The target is an XRE family transcriptional regulator from Betaproteobacteria.

Target sequence: MKPHEKLPQPSPDEVRAARKAVGLPQTEASQVVSDAGAKGYRTWQRYEAPLGSADHRPIPNGVWELFLLRTDQHPTHLMVNRKAVPTAKSTASLRTVGR

Starting antibody Fv, numbered sequentially along each chain: VH: EVQLVQSGPELKKPGASVKVSCKASGYTFTDFGMNWVRQAPGQGLEWMGWIKTKTGEPTYADDFKGRFVFSLDTSVSTAYLQISSLKAEDTAVYYCERGWGSLNWGQGTLVTVSS VL: DIQVTQSPSSLSASVGDRVTITCITSTDVEKALNWYQQKPGKVPKLLISGSDDLMPGVPSRFSGSGSGTDFTLTISSLQPEDVATYYCLQLYSDVATFGQGTKVEIK

A model of the two together, with the target as the first chain:
């Protein structure tokens, strides 16, 4: 079995566009992927900071993928509730129950 | 569609208690915290605090430590604000709002405290 | 708790005027500051997130700027429907703080 392909690293503008596509302020976007409260919000702001600025922090691939999955924007995979999917046989496609 | 529906207006006497509910729908309740905001008649907005819906851990602003208690019932996607030992100065509209730094607000609950 | 001082407390201006509202925080809050509009009898509406990020559906005459301790909301050309009270909110710490509000009226 092989893990699915990792997504390319997004630009700050791509992170911002993905958030704006679902109409979220940065505070709520941070809560999609973090329980850290104010610290999580400040970290999310850095994901959207322009490349080359001292404030910029690249979004980790796992955080980016989780954000896209939880906002139904992932290019190849979607999340489903494990209790709602009556499957006895797993598939190669990554259909995951969110934590 | 995200909705926050609050319980109806309350009329109370000083010394009583009140429990305001805020029922969430249209999203996974435990994905976002719940904030509480107060507005006394003719006054500005006051941030009261928030509660993490995954853990039930509350955070209160200094002026709201004591008689104000946040709680949850995750089985019905509902957040609560309880105010004990009500005073006339507690007369206000109380709002819930989803997340922290909010886009989605409840409609507000008027609590009136008078003798 | 971080203190937020908003000015002016009220203002009166003509349609088409440029309006500027300022918030100053007691400590550095980076860009963790939102702006809200509240019309009489209505729930507050988020206009600007993170100092300068205009929310969907908010008219482009609204803009925000600032970082650190000094923040500005600007209405480039005041319209009659902009009559409201405006609030800033710092979100730097887990205890947020509203400014006291700025009431905007038309002459």
């Amino acid at each position: 079995m092989k893990p699915h392909e990792k997504l390319p690293q997004p630009s700050p503008d791509e992170v911002r566009a993905a958030r704006k596509a679902v109409g979220l302020p940065q505070t709520e976007a941070s809560q999609v992927v973090s329980d850290a409260g104010a610290k999580g919000y400040r970290t999310w702001q850095r994901y959207e900071a322009p490349l080359g600025s001292a404030d910029h922090r690249p979004i980790p691939n796992g955080v980016w993928e989780l954000f896209l999955l939880r906002t139904d924007q992932h290019p190849t995979h979607l999340m489903v509730n494990r209790k709602a999917v009556p499957t006895a046989k797993s598939t190669a496609s990554l259909r995951t129950v969110g934590r | 569609e995200v909705q926050l529906v609050q319980s109806g207006p309350e009329l109370k006497k000083p010394g009583a208690s009140v429990k305001v509910s805020c029922k969430a729908s249209g999203y996974t309740f435990t994905d976002f915290g719940m904030n509480w905001v107060r507005q006394a008649p003719g006054q500005g907005l006051e941030w009261m605090g928030w509660i993490k819906t995954k853990t039930g851990e509350p955070t209160y602003a200094d002026d709201f430590k004591g008689r104000f208690v946040f709680s949850l019932d995750t089985s019905v996607s509902t957040a609560y604000l309880q105010i004990s030992s009500l005073k006339a100065e507690d007369t206000a509209v109380y709002y819930c709002e989803r997340g922290w730094g909010s886009l989605n607000w409840g409609q507000g609950t008027l609590v009136t405290v008078s003798s | 708790d971080i203190q937020v001082t908003q000015s002016p407390s009220s203002l009166s201006a003509s349609v088409g005027d440029r309006v500027t509202i300022t918030c100053i925080t007691s400590t550095d809050v980076e860009k963790a500051l939102n702006w809200y509009q509240q019309k009489p009898g209505k729930v507050p509406k988020l206009l600007i997130s993170g100092s300068d990020d205009l929310m969907p559906g908010v008219p482009s005459r609204f803009s925000g700027s600032g970082s650190g301790t000094d923040f500005t909301l600007t209405i480039s050309s005041l319209q009659p429907e902009d009559v409201a009270t405006y609030y800033c909110l710092q979100l730097y710490s887990d205890v947020a703080t509203f400014g006291q509000g700025t009431k905007v009226e038309i002459k």

All structures and binding effects here are computed rather than measured, and may be mistaken.

Problem: With the starting antibody as the parent, what does heavy-chain G101L in CDR-H3 do?

Solution: The mutant is a far poorer predicted binder, so the parent stays. The backbone of Gly101 hydrogen-bonds to target Thr27, whereas with leucine no reliable complex emerges. Such a close approach may leave little room for a side chain.

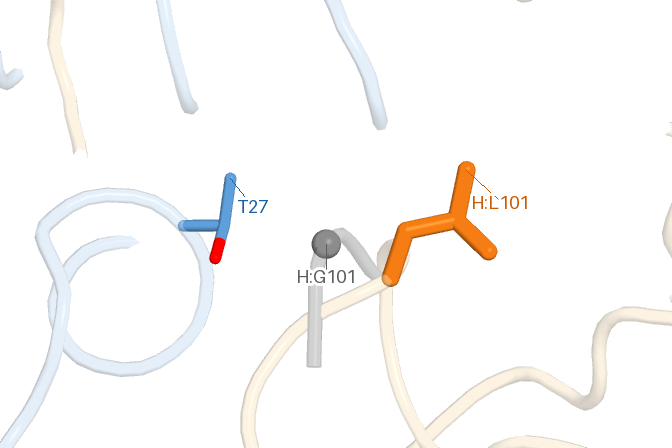
Heavy-chain G101L beside target Thr27, with the old residue gray, the new one orange and the target blue. Throughout, dashed lines are the polar contacts of just the one model drawn; the discussion ignores those that don't recur across predictions.

Problem: How does heavy-chain D31L in CDR-H1 fare?

Solution: It is a far better predicted binder and becomes the parent. Asp31 only grazes target Gln31, while Leu31 rests against target Arg70. Arginine has a long hydrocarbon stem, so this spot may reward nonpolar packing despite its charge.

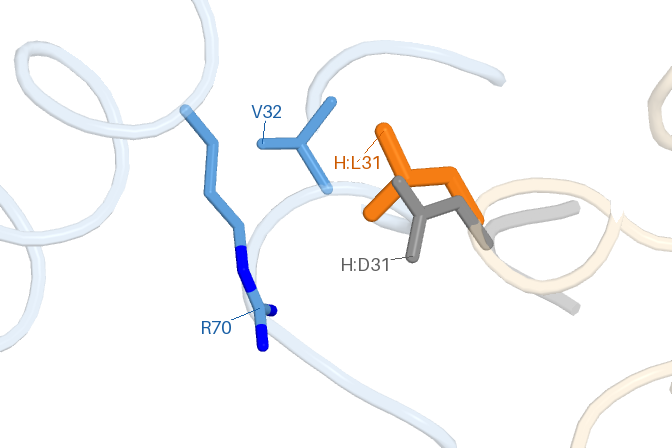
Heavy-chain D31L with target Val32 and Arg70.

Problem: What comes of heavy-chain F32Y/G33S/L103I with light-chain L33R?

Solution: This is a better predicted binder, and all four replacements pass into the parent. Heavy-chain Ser33 keeps glycine's backbone hydrogen bond to target Gln31 and adds one through its hydroxyl. Heavy-chain Tyr32 still lies against target Glu28 and Val32, though no longer Gln31, and neighboring Leu31 now also reaches target Val32. Heavy-chain Ile103 gives up leucine's packing with target Pro25, while light-chain position 33 stays marginal. The added bond may help, but no replacement can be credited alone.

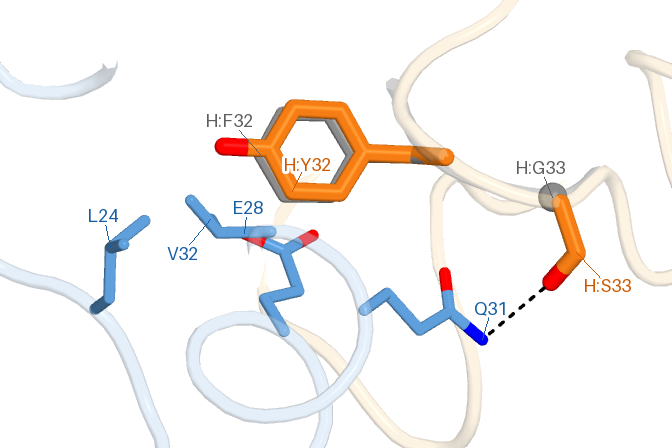
Heavy-chain F32Y/G33S with target Leu24, Glu28, Gln31 and Val32.

Problem: What does light-chain A32V in CDR-L1 do?

Solution: It makes a much poorer predicted binder and is dropped. Valine meets target Tyr41 as alanine does, but other contacts vanish: heavy-chain Trp50 against target Gly37, and hydrogen bonds from heavy-chain Lys52 to target Asp35 and light-chain Tyr92 to target Arg42. The extra bulk may shift the whole antibody.

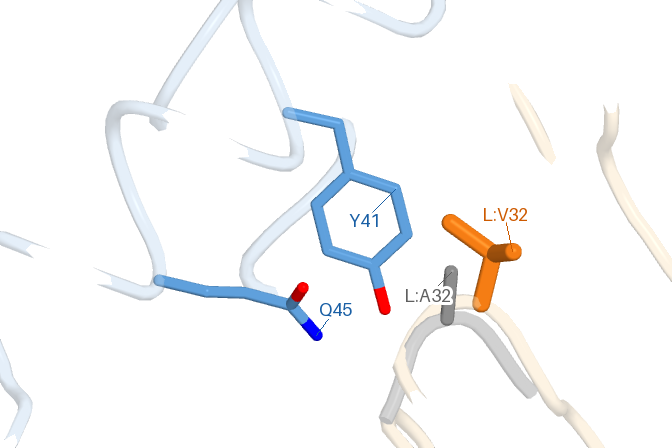
Light-chain A32V with target Tyr41 and Gln45.

Problem: What about heavy-chain S33N/N104S with light-chain Y92D/D94T?

Solution: The parent stays, as this is a far poorer predicted binder, with no dependable placement on the target. The replacements affect residues that hydrogen-bond to target Gln31, Arg42 and Ala38, so several anchors may be disturbed together.

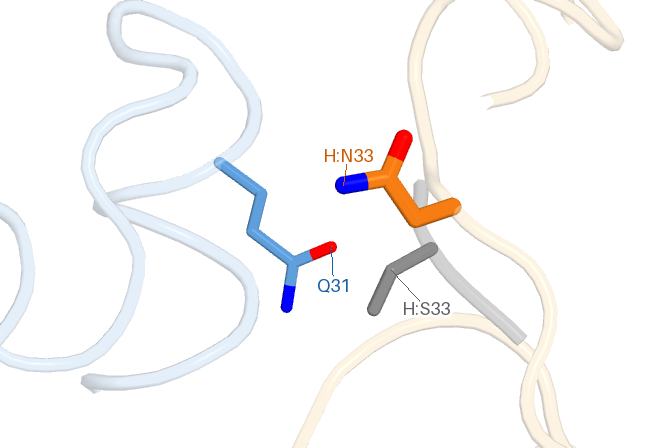
Heavy-chain S33N with target Gln31.

Problem: How does heavy-chain Y32K with light-chain A32V/R33L/S49I compare?

Solution: It is a much poorer predicted binder and is set aside. Its docking is too uncertain to assign contacts. Light-chain A32V is already costly alone, and a charged lysine may poorly replace the heavy-chain Tyr32 ring against target Val32.

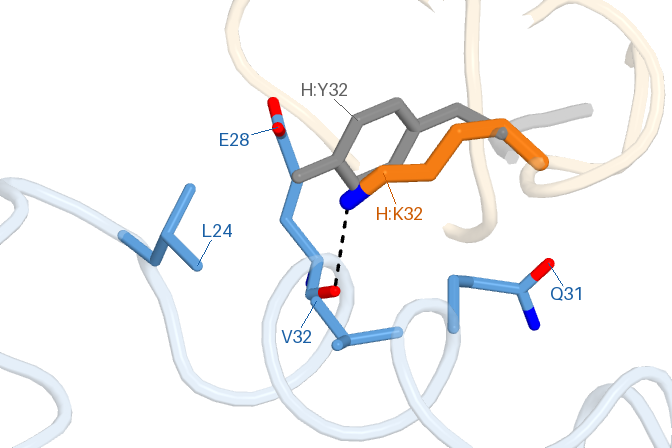
Heavy-chain Y32K with target Leu24, Glu28, Gln31 and Val32.

Problem: What follows from heavy-chain K54S/S102W with light-chain K31S/Y92D?

Solution: A far poorer predicted binder results, with no trustworthy complex, and the parent stands. Removing heavy-chain Lys54 should ease repulsion from target Arg70. However, tryptophan may crowd target Glu28, to which heavy-chain Ser102 hydrogen-bonds, and the light-chain Tyr92 ring against target Arg42 is gone.

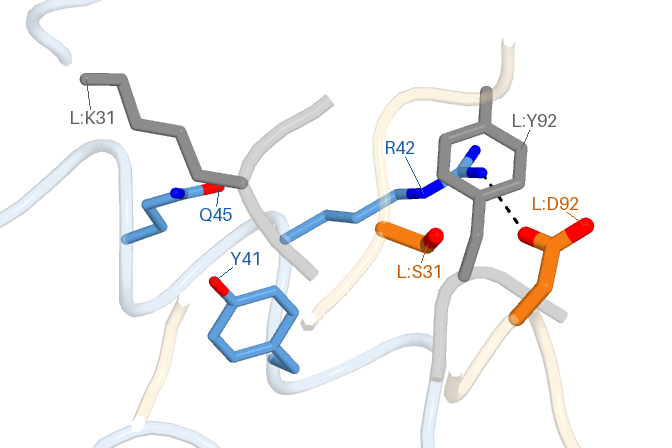
Light-chain K31S/Y92D with target Tyr41, Arg42 and Gln45.

Problem: What is the effect of light-chain Y92E in CDR-L3?

Solution: This mutant is a much poorer predicted binder and is not kept. Glu92 forms a salt bridge with target Arg42 but loses tyrosine's packing and backbone hydrogen bond there. A broad ring against the arginine seems worth more than an opposite charge.

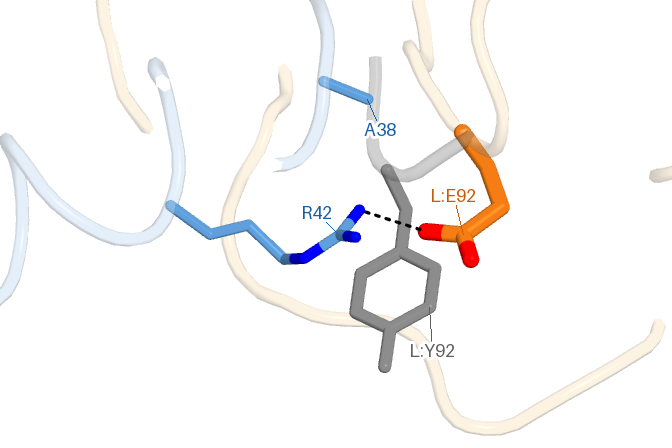
Light-chain Y92E with target Ala38 and Arg42.

Problem: What happens with heavy-chain Y32I/S102P and light-chain Y92I/S93D?

Solution: The combination is a far poorer predicted binder and is discarded. No clear binding arrangement emerges. Both tyrosine rings are gone, and proline cannot donate a hydrogen bond to target Glu28 as heavy-chain Ser102 does; any of these losses could matter.

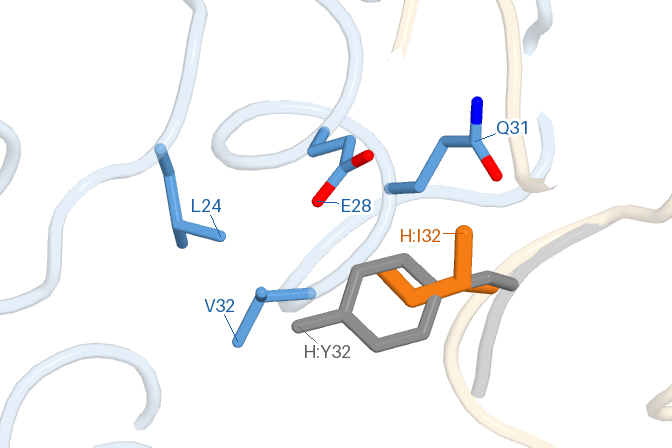
Heavy-chain Y32I with target Leu24, Glu28, Gln31 and Val32.

Problem: How does heavy-chain L31S/S33G/W100F/S102F fare?

Solution: It is a much poorer predicted binder, leaving the parent in place. Positions 31, 33 and 102 lose their hold on target Val32, Arg70, Gln31 and Glu28. Phe100 still meets target Thr27 and Gly37, but lacks tryptophan's reach to Ala38 and Tyr41 and its backbone bond to Thr27. Heavy-chain Lys52 also releases target Asp35. New packing by heavy-chain Tyr32 and Ile103 apparently cannot compensate.

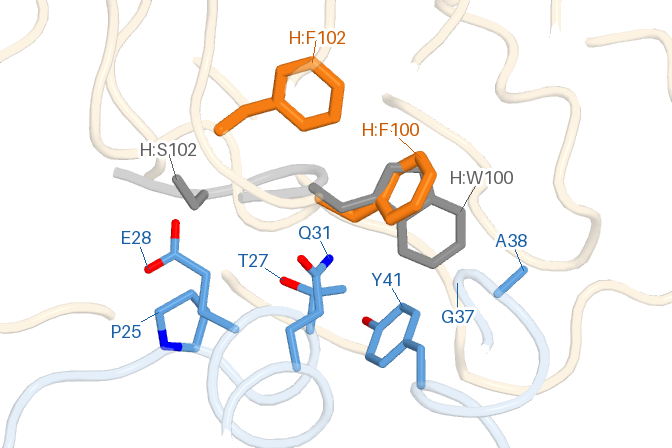
Heavy-chain W100F/S102F with target residues including Thr27, Glu28, Gly37 and Tyr41.

Problem: What does heavy-chain R98W in CDR-H3 do?

Solution: It yields a far poorer predicted binder, which is dropped. Trp98 lies against target Glu28 but cannot reproduce arginine's salt bridge. Heavy-chain Tyr32 gains contact with target Gln31, and heavy-chain Ile103 with target Pro25 and Glu28, yet the charge pair appears to matter more.

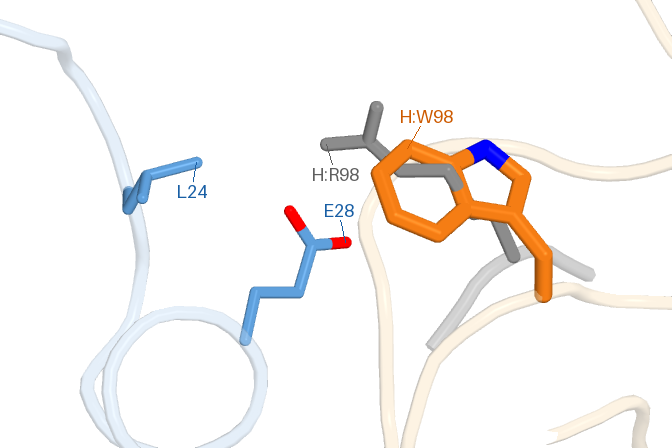
Heavy-chain R98W with target Leu24 and Glu28.

Problem: What about heavy-chain W100F with light-chain S51D/D94E/A96V?

Solution: The mutant is a much poorer predicted binder, and the parent remains. Heavy-chain Phe100 holds target Thr27 but loses Gly37, Ala38 and Tyr41, and heavy-chain Lys52 loses target Asp35. In the light chain, Glu94 preserves the bond to target Ala38, Asp51 and Val96 make no lasting contact, and Asp52 gains a salt bridge to target Arg16. The smaller ring is a plausible cause, though it is not tested alone.

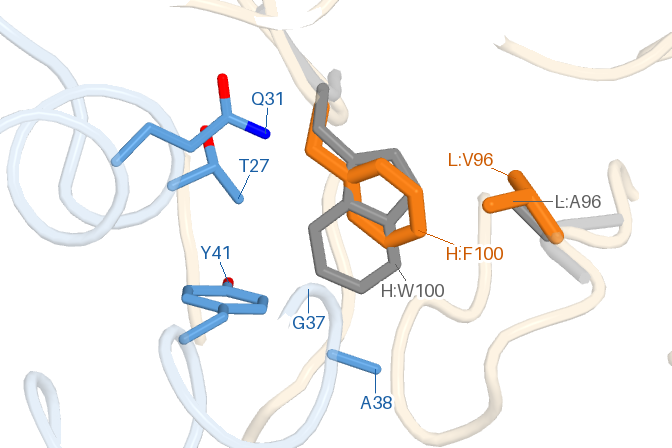
Heavy-chain W100F and light-chain A96V with target Thr27, Gln31, Gly37, Ala38 and Tyr41.

Problem: What comes of heavy-chain R98Y with light-chain D53N/L91S/Y92H?

Solution: This far poorer predicted binder is not retained, and its position on the target is unresolved. It removes the charges that pair with target Glu28, Arg19 and Lys20, and alters the side chains against target Tyr41 and Arg42. Their separate costs are unknown.

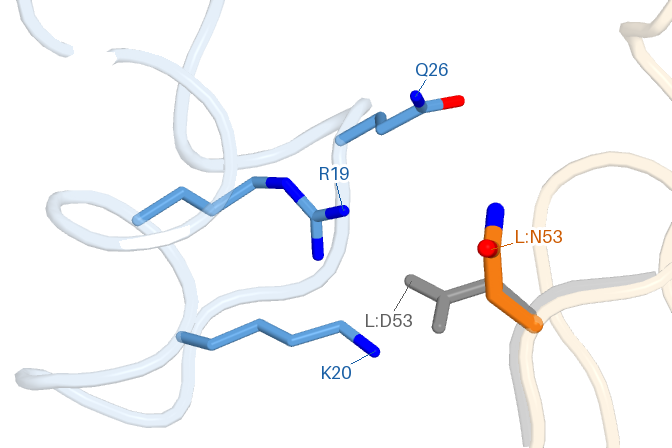
Light-chain D53N, laid onto the parent's pose, with target Arg19, Lys20 and Gln26.

Problem: How does heavy-chain S33E/N104H with light-chain E30M/R33K compare?

Solution: It is a much poorer predicted binder, so the parent holds. Heavy-chain Glu33 keeps the backbone bond to target Gln31 but loses the side-chain bond, while neighboring Tyr32 gains packing there. The other replaced positions remain peripheral. Glutamate may be unwelcome near target Asp35, but the contacts do not fully explain so large a drop.

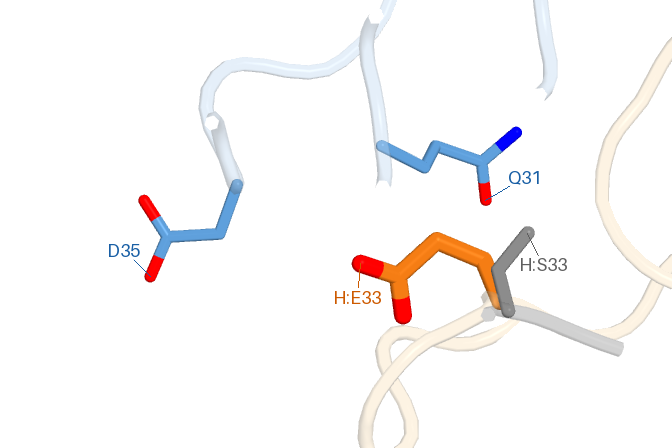
Heavy-chain S33E with target Gln31 and Asp35.

Problem: What happens with heavy-chain L31I/S33Q/G101L and light-chain S93Y?

Solution: The result is a far poorer predicted binder and is set aside. No convincing complex forms, as with heavy-chain G101L alone. Crowding at target Thr27 could suffice, so little can be inferred about the other replacements.

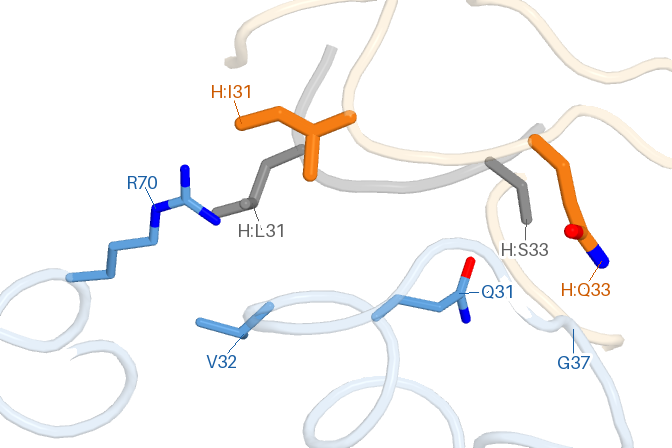
Heavy-chain L31I/S33Q with target Gln31, Val32, Gly37 and Arg70.

The best design overall carries heavy-chain D31L/F32Y/G33S/L103I and light-chain L33R, and is a far better predicted binder than the starting antibody.

Final sequence: VH: EVQLVQSGPELKKPGASVKVSCKASGYTFTLYSMNWVRQAPGQGLEWMGWIKTKTGEPTYADDFKGRFVFSLDTSVSTAYLQISSLKAEDTAVYYCERGWGSINWGQGTLVTVSS VL: DIQVTQSPSSLSASVGDRVTITCITSTDVEKARNWYQQKPGKVPKLLISGSDDLMPGVPSRFSGSGSGTDFTLTISSLQPEDVATYYCLQLYSDVATFGQGTKVEIK

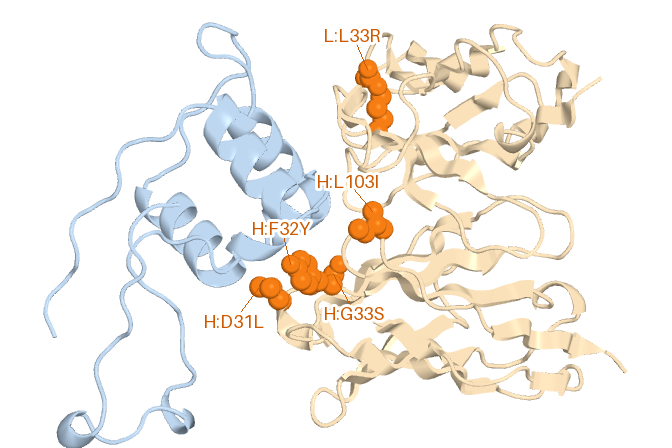
The final complex, with the target pale blue, the antibody pale orange and side chains that differ from the start as orange spheres.

For this target, the predictions favor close packing backed by specific polar contacts. In the heavy chain, that means nonpolar Leu31 against target Val32 and Arg70, an aromatic ring at position 32, and small hydrogen-bonding serines at 33 and 102 for target Gln31 and Glu28. Heavy-chain Arg98 supplies the positive partner for target Glu28, while the large Trp100 ring spans target Thr27, Gly37, Ala38 and Tyr41. In the light chain, they favor aromatic Tyr92 against target Arg42, nonpolar Ala32 and Leu91 against target Tyr41, and acidic Asp53 beside target Arg19 and Lys20. Several of these preferences rest only on combined replacements.

The clearest predicted warnings come from single replacements: avoid enlarging heavy-chain Gly101 or light-chain Ala32, trading the charge of heavy-chain Arg98 for a ring, or trading the ring of light-chain Tyr92 for a negative charge.